Notes on a minibinder for the feline foamy virus protease domain

A tryptophan on a target helix, set among leucines and other aromatic side chains, was the most distinctive residue of this site. The target was the Peptidase A9 domain of the feline foamy virus Pro-Pol polyprotein, and the binder was a helical protein of 88 residues. Every structure and binding effect here, however plausible, was computed rather than measured.

Target sequence: MDLLKPLTVERKGVKIKGYWDSQADITCVPKDLLQGEEPVRQQNVTTIHGTQEGDVYYVNLKIDGRRINTEVIGTTLDYAIITPGDVPWILKKPLELTIKLDLEEQQGTLLNNSILSKKGKEELKQLFEKYSALWQSWEN

Starting binder sequence: MSEEEVEKIKNEMIEQILTTGRAPTKQEVAEASEKMEPDQAVSFAKDLMEFVNDGGYKGSPRLKAMGILQIYQGLRKALKKQQEAAQN

Co-folded model of the target and the binder:
Amino acid sequence: MDLLKPLTVERKGVKIKGYWDSQADITCVPKDLLQGEEPVRQQNVTTIHGTQEGDVYYVNLKIDGRRINTEVIGTTLDYAIITPGDVPWILKKPLELTIKLDLEEQQGTLLNNSILSKKGKEELKQLFEKYSALWQSWEN
Amino acid sequence: MSEEEVEKIKNEMIEQILTTGRAPTKQEVAEASEKMEPDQAVSFAKDLMEFVNDGGYKGSPRLKAMGILQIYQGLRKALKKQQEAAQN
């Protein structure tokens, strides 16, 4: 998982641990917490176990005392995996530095990507330059 | 994918953002982007980022920053998948 301590995730009065994961595509919760919900769509989900198709649900979660509405998938795990986009308030200076370094590595990998044209790579470079400072100011 | 279809998908996502008040998720961006040619996907993500940043999205600065990050991460996921498919 990542450098953060476990989060407390609550749904329908049930509390479980959640782990922030910078590589998570979508927040994952134990299937038992989704009992009685109808999926809003299906999608391919990439986890540490690979990519597989799954039902996506739109649900309310309480994470470290804050309520959010977000899309989740159900898993057979007994803990949650939390995507960064669902918990923007937990980003602090050490975490911001870790995300910045990870994004710089991701950008470098994309610029070495052979499927983009020279113009596409230049546009991608300009996008990163334009928005990277915005990502660094999350604590404002 | 044709430029007309890309524009339709972009407009649908923009309408969803306006209706829900939320930027698209990483997965939503990735699923749309992976159907596009790589350069189209970059342009598509650029237009979504511009919309979230200053094109009518009413989110706070933090929500805007997170939304733009999710779009970038979705684009990266789609391009990585396409690169892997091309390389076997």

All swaps were made in the binder. Each design was built on the current lead, initially the starting binder, and its swaps were kept only if it took over as lead.

Design 1. Aspartate went in place of Glu15 (helix 1) and alanine in place of Gly67 (helix 4); neither original residue had touched the target consistently. Predicted binding vs. the current lead: slightly weaker. The binder could not be placed reliably, so no contacts explained the result.

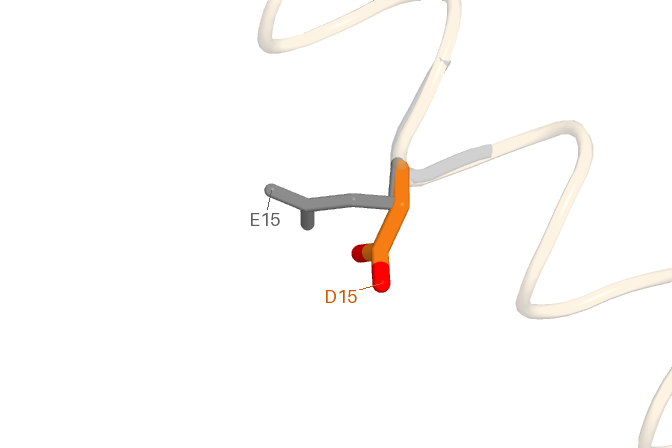
Aspartate in place of Glu15, with the old side chain gray and the new one orange; target residues, blue in close-ups, were too distant to draw. Throughout, dashed lines are the polar contacts of just the one model drawn; a bond that most other predictions lack is treated as absent in the text.

Design 2. Helix 4 took glutamine in place of Arg76 and leucine in place of Gln83. Arg76 had rested against target Gln106 and Leu110, and Gln83 against target Ile115 and Asn113, hydrogen-bonding to the latter. With these swaps on the binder, modelled binding went up, and this became the current lead. Gln76 bonded to the backbone of target Leu103 and touched Leu103 and Leu110, while Leu83 kept both neighbours without the bond. Shedding charge and polarity may have suited this leucine-rich stretch, though neither swap was isolated.

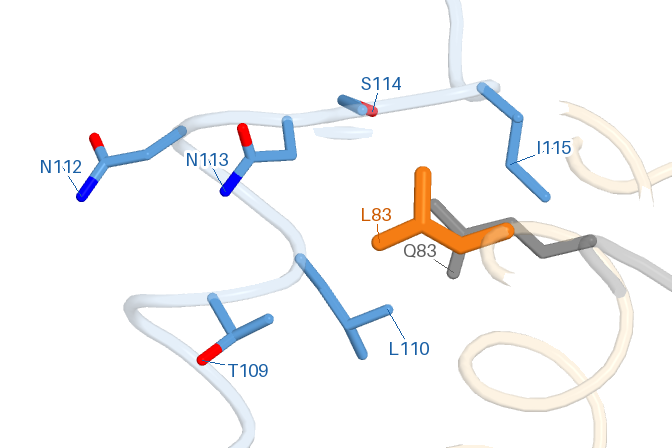
Leucine in place of Gln83, near target Leu110, Asn113 and Ile115.

Design 3. Phenylalanine went in place of Asn53 (helix 3), which had leaned on target Tyr131, and serine in place of Lys80 (helix 4), which had grazed target Gln106 and Leu110. The prediction flagged the pair as probably indistinguishable from the current lead. Phe53 added target Leu134, Ser80 stayed marginal, and the binder shifted. Gains and losses may have cancelled.

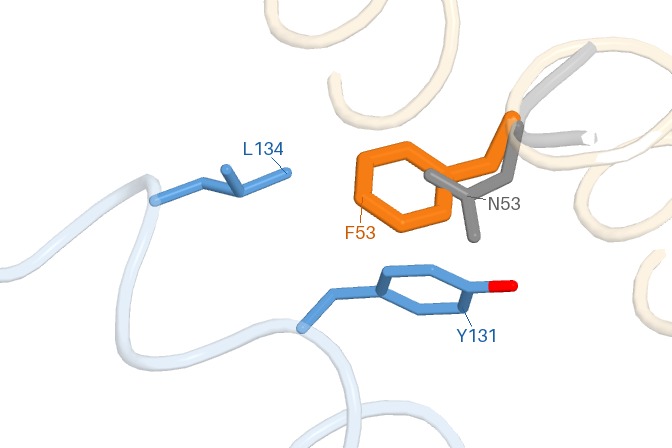
Phenylalanine in place of Asn53, with target Tyr131 and Leu134.

Design 4. Isoleucine went in place of Tyr72 (helix 4). The tyrosine had filled a pocket of target Leu103, Leu124, Leu127, Phe128 and Trp135, hydrogen-bonding to Gln107 and the Leu124 backbone. There was reason to expect weaker binding. Ile72 reached only Leu103 and Trp135, and the binder moved, suggesting that in this background the smaller residue left the pocket underfilled.

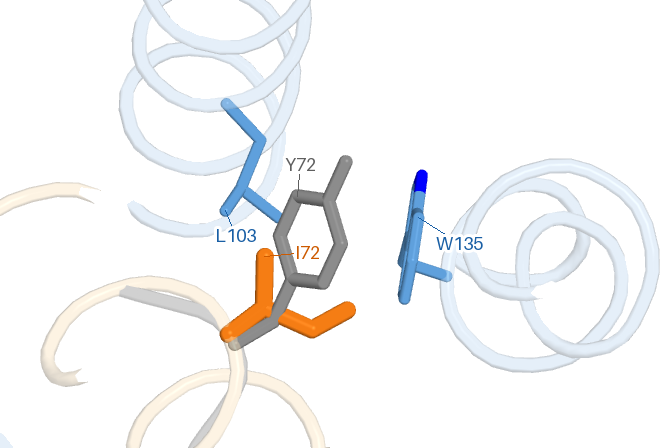
Isoleucine in place of Tyr72, with target Leu103 and Trp135.

Design 5. Phenylalanine in place of Tyr72 removed the hydroxyl that had bonded to target Gln107 and Leu124. Computed binding vs. the current lead: slightly weaker. Phe72 touched only target Leu127 and Phe128, so the hydroxyl may have helped seat the ring.

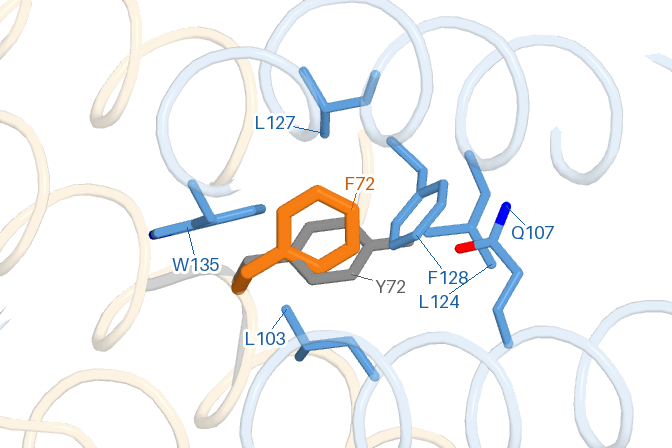
Phenylalanine in place of Tyr72, among target Gln107, Leu124, Leu127 and Phe128.

Design 6. Tyrosine went in place of Lys46 (helix 3), which had lain against target Leu127. With this swap, predicted binding went down. Tyr46 added target Glu123 and Tyr131, but binder Leu69 lost target Ile99 and Leu103, and binder Tyr72 lost its bond to target Leu124. The bulky ring perhaps gained its contacts at the expense of helix 4.

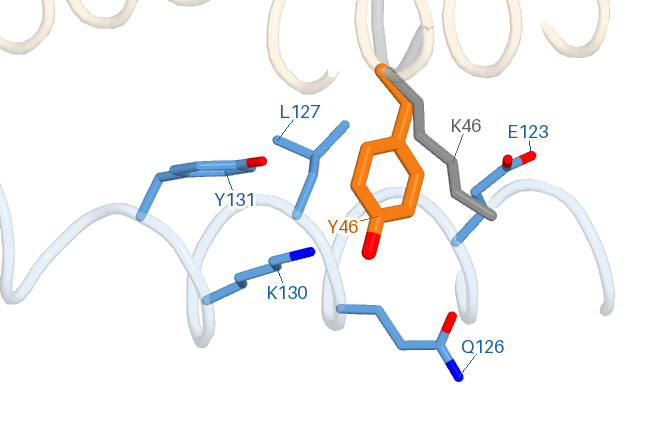
Tyrosine in place of Lys46, beside target Glu123, Leu127 and Tyr131.

Design 7. Glutamate went in place of Lys26 (helix 2), which had brushed target Gln23, and tyrosine in place of Leu69 (helix 4), which had nestled against target Ile99, Leu103 and Trp135. Modelling flagged the pair as looser than the current lead. In a shifted pose, Glu26 met target Leu3, Tyr69 met target Leu95, Trp135 and Trp138, and binder Tyr72 lost both hydrogen bonds. Either the added bulk or the charge reversal could have been responsible.

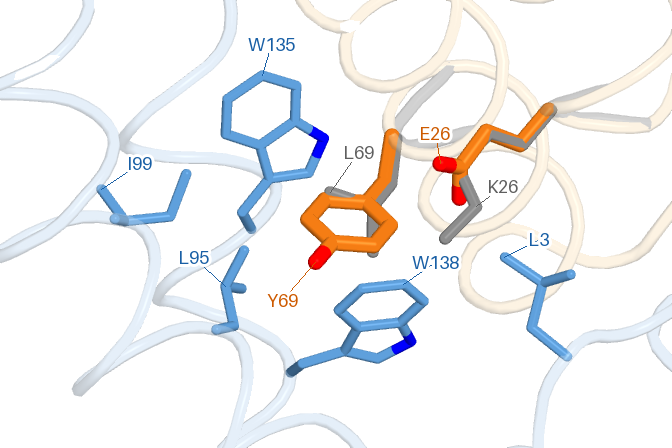
Tyrosine in place of Leu69 and glutamate in place of Lys26, with target Leu3, Leu95, Trp135 and Trp138.

Design 8. Valine went in place of Met49 (helix 3), which had touched target Leu127 and Tyr131, and leucine in place of Ile68 (helix 4), which had touched target Tyr131 and Trp135. The pair was expected to weaken binding. The binder shifted, leaving Val49 on target Leu127 and Lys130, and Leu68 on target Tyr131 and Leu134. Both positions stayed hydrophobic, so reach and shape probably mattered.

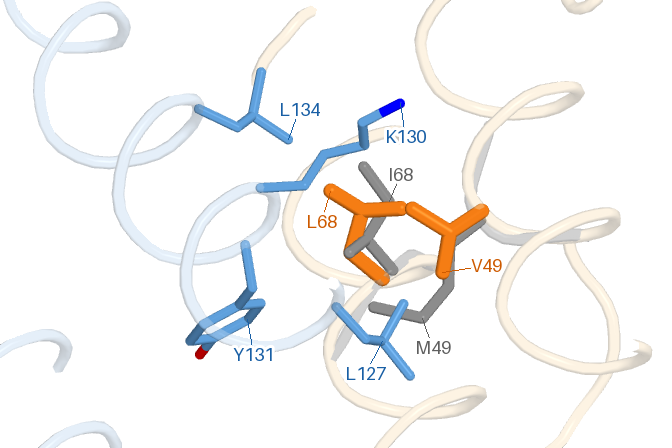
Leucine in place of Ile68 and valine in place of Met49, with target Leu127, Lys130, Tyr131 and Leu134.

Design 9. Aspartate went in place of Glu15 and alanine in place of Ser33 (helix 2), both positions without lasting target contact. Predicted binding vs. the current lead: equivalent. The pose changed, but neither new residue engaged the target, which likely explained the tie.

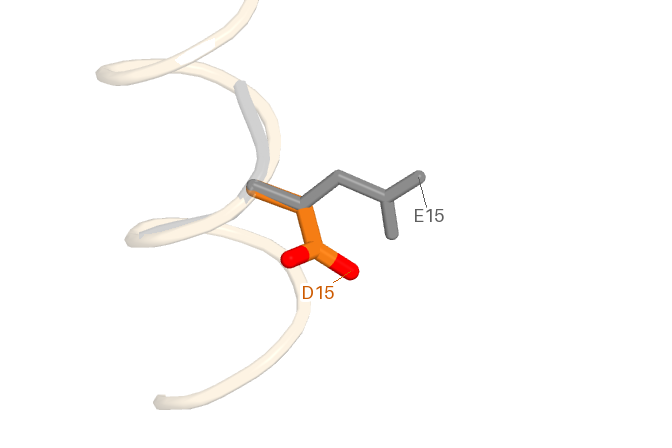
Aspartate in place of Glu15, with no target residue near enough to draw.

Design 10. Leucine went in place of Asp39 (helix 3), which had hydrogen-bonded to both side chain and backbone of target Ser117, and isoleucine in place of Ala65 (helix 4), which had touched target Leu134. With these swaps, modelled binding was probably down. Leu39 lay against target Lys119, Ile65 added target Trp138, and the binder moved. Leucine's side chain cannot hydrogen-bond, a plausible cost, though Ile65 may have contributed.

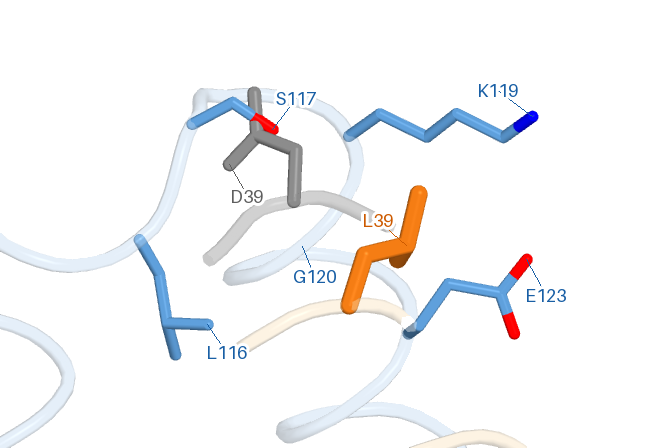
Leucine in place of Asp39, near target Ser117 and Lys119.

Design 11. Aspartate went in place of Glu50 (helix 3), the salt-bridge partner of target Lys130, and methionine in place of Gln73 (helix 4), which had skimmed target Ile99 and Leu103. The prediction flagged them as probably level with the current lead. Asp50 kept the bridge and bonded to target Tyr131, while Met73 stayed peripheral. Preserving the charge may have made the shorter acid an even trade.

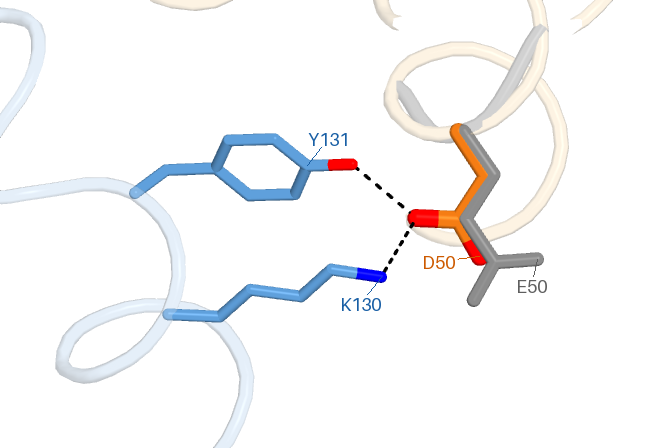
Aspartate in place of Glu50, with target Lys130 and Tyr131.

Design 12. Isoleucine went in place of the pocket-filling Tyr72, and valine in place of Gln76, which had bonded to the target's Leu103 backbone. There was reason to expect that the pair weakened binding. In an altered pose, Ile72 touched only target Phe128, and Val76 met target Gln106, Leu110 and Phe128. Shrinking two neighbours and removing their hydrogen bonds may have unseated helix 4.

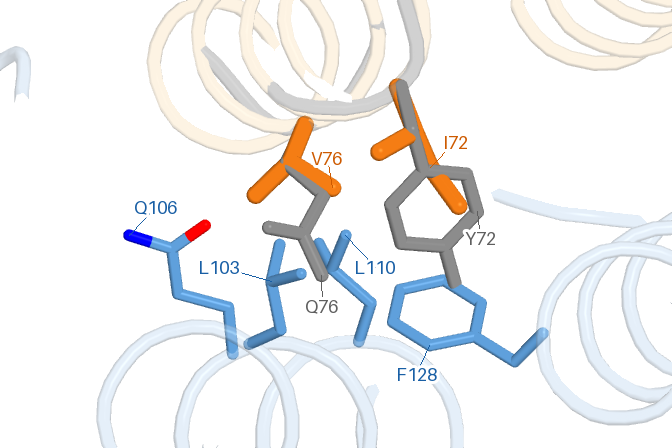
Isoleucine in place of Tyr72 and valine in place of Gln76, with target Leu103, Gln106, Leu110 and Phe128.

Design 13. Threonine went in place of Ile68, which had sat against target Tyr131 and Trp135. Predicted binding vs. the current lead: stronger, making this the new lead. Thr68 kept Tyr131 and hydrogen-bonded to Trp135. Threonine is branched like isoleucine, and its hydroxyl probably helped by giving the indole NH a partner.

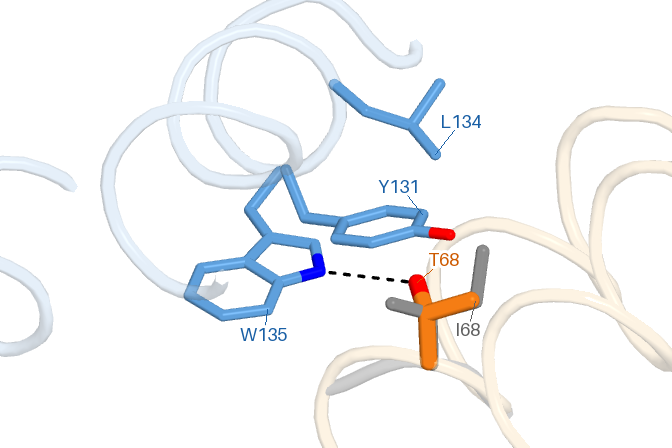
Threonine in place of Ile68, with target Tyr131, Leu134 and Trp135.

Design 14. Threonine went in place of Ser43 (helix 3), which had scarcely reached target Glu123. With this swap, computed binding stayed flat. Thr43 hydrogen-bonded to Glu123, but losses elsewhere, including binder Glu50's bridge to target Lys130, may have offset that.

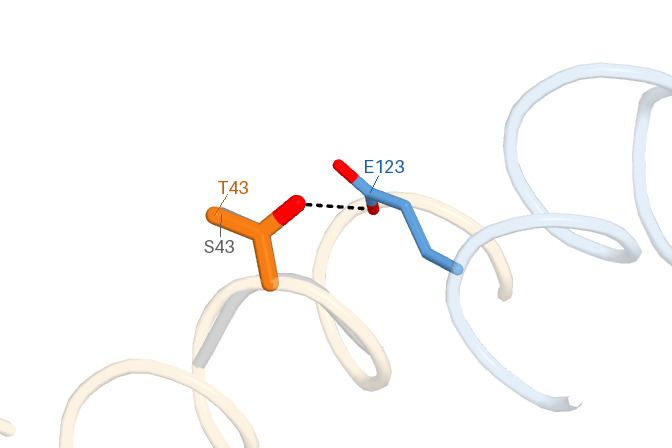
Threonine in place of Ser43, beside target Glu123.

Design 15. Helix 4 took isoleucine in place of Tyr72, still in its pocket and bonded to target Gln107, and lysine in place of Gln82, which had no regular partner. Modelling flagged the pair as looser than the current lead. Ile72 touched target Leu103, Gln106, Leu110 and Phe128 but missed Leu124, Leu127 and Trp135. Lys82 only grazed target Ile115 and apparently offered little compensation.

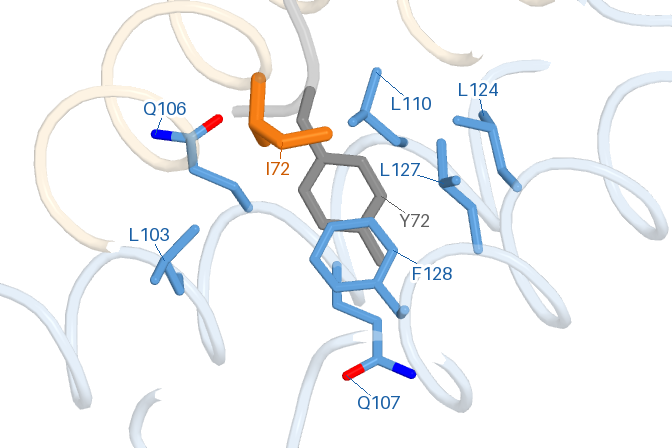
Isoleucine in place of Tyr72, among target Leu103, Gln106, Leu110 and Phe128.

Design 16. Isoleucine went in place of Met66 (helix 4), which had touched target Pro84 and Trp138, and methionine in place of Thr68, the partner of target Tyr131 and Trp135. Binding was expected to be neither stronger nor weaker. Ile66 added target Gly85 and Leu91, and Met68 lay on target Tyr131 and Leu134. Extra nonpolar contact may have repaid the lost hydrogen bond.

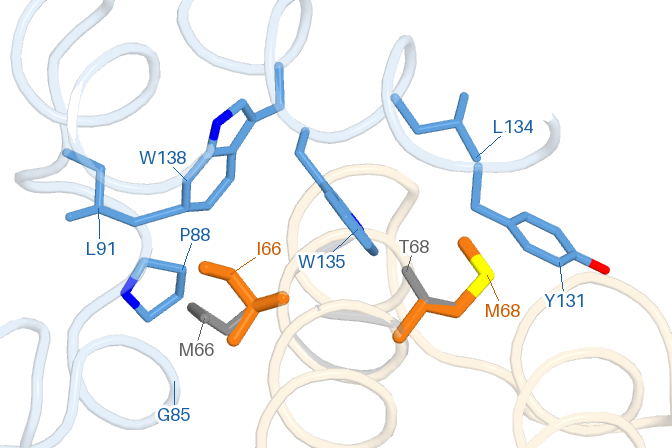
Isoleucine in place of Met66 and methionine in place of Thr68, near target Gly85, Leu91, Tyr131, Leu134 and Trp138.

Design 17. Tryptophan went in place of Leu69, then touching target Trp135, and threonine in place of Gln76, which had engaged target Leu103 and Leu110. Predicted binding vs. the current lead: weaker. Trp69 added target Thr98, Ile99 and Asp102, but Thr76 lacked the backbone bond, and binder Tyr72 lost target Leu103, Gln107 and Leu127. Bulk at 69 or lost reach at 76 may have disturbed the pocket between them.

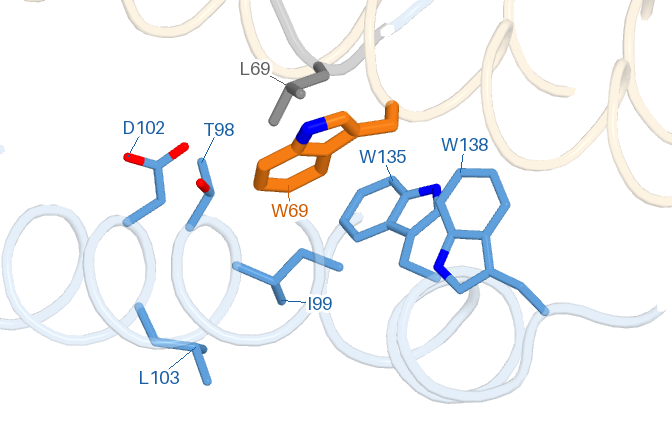
Tryptophan in place of Leu69, with target Thr98, Ile99, Asp102 and Trp135.

Design 18. Aspartate went in place of the unengaged Glu15, and glutamate in place of Leu83, which had rested on target Asn113 and Ile115. With these swaps, modelled binding was probably down. Asp15 remained unengaged and Glu83 kept the same neighbours. A charge beside nonpolar Ile115 was a plausible penalty, though it was not tested alone.

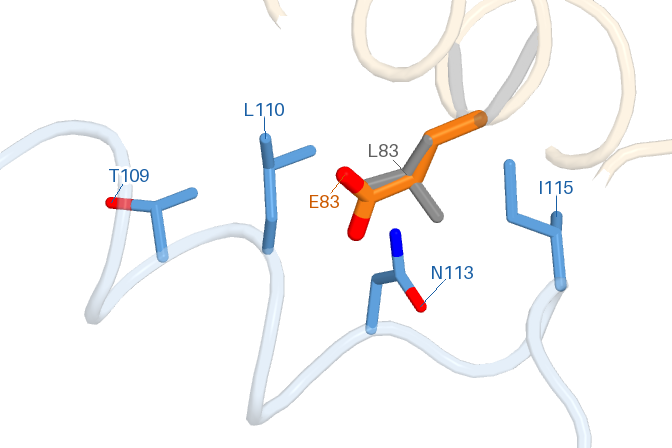
Glutamate in place of Leu83, near target Asn113 and Ile115.

Design 19. Isoleucine went in place of Tyr72, the pocket residue bonded to target Gln107, and methionine in place of Lys80, which had hardly reached target Gln106 and Leu110. The prediction flagged the pair as tighter, and it became the current lead. Ile72 touched target Leu103, Leu127, Phe128 and Trp135, Met80 covered target Gln106, Thr109 and Leu110, and binder Gln76 gained a bond to Gln106. Since Ile72 had fared worse in three other settings, Met80 may have helped seat it, but Met80 was never tried alone.

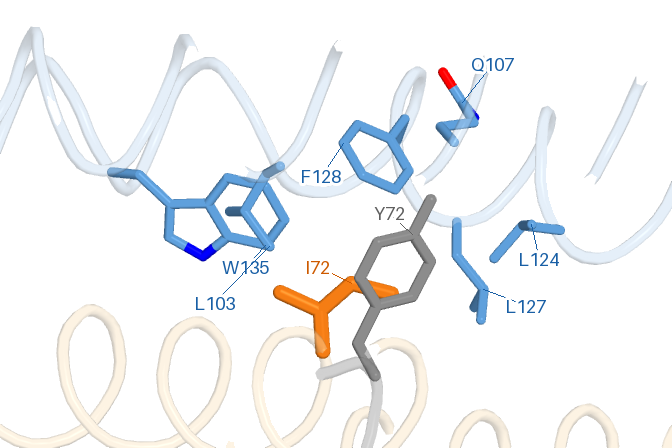
Isoleucine in place of Tyr72, among target Leu103, Leu127, Phe128 and Trp135.

Design 19 was the best overall, carrying Thr68, Ile72, Gln76, Met80 and Leu83. It was predicted to bind far better than the starting binder, with moderate confidence in the modelled interface.

Final binder sequence: MSEEEVEKIKNEMIEQILTTGRAPTKQEVAEASEKMEPDQAVSFAKDLMEFVNDGGYKGSPRLKAMGTLQIIQGLQKALMKQLEAAQN

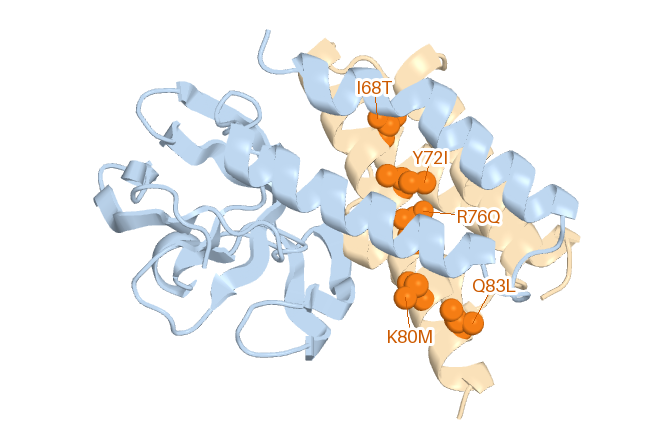
The final complex, with the target pale blue, the binder pale orange and side chains that differ from the start as orange spheres.

The predictions favored an interface carried by binder helix 4, largely nonpolar with a few well-placed hydrogen bonds. They favored threonine at 68 beside target Trp135, leucine at 69, glutamine at 76 reaching the target's Leu103 backbone, and nonpolar residues at 80 and 83 over target Leu110 and Ile115. Position 72 suited a side chain well seated in the hydrophobic pocket: tyrosine, or isoleucine when accompanied by Met80. Binder helix 3 gave support, with Asp39 bonding to target Ser117 and the flexible Lys46 and Met49 lying along target Leu127.

The predictions disfavored tyrosine at binder position 46 and, slightly, phenylalanine at 72. On the less certain evidence of paired swaps, they also argued against large aromatics at 69, short branched residues at 49 or 76, leucine at 39 and an acid at 83. Added contacts tended not to help when helix 4 lost its own in exchange.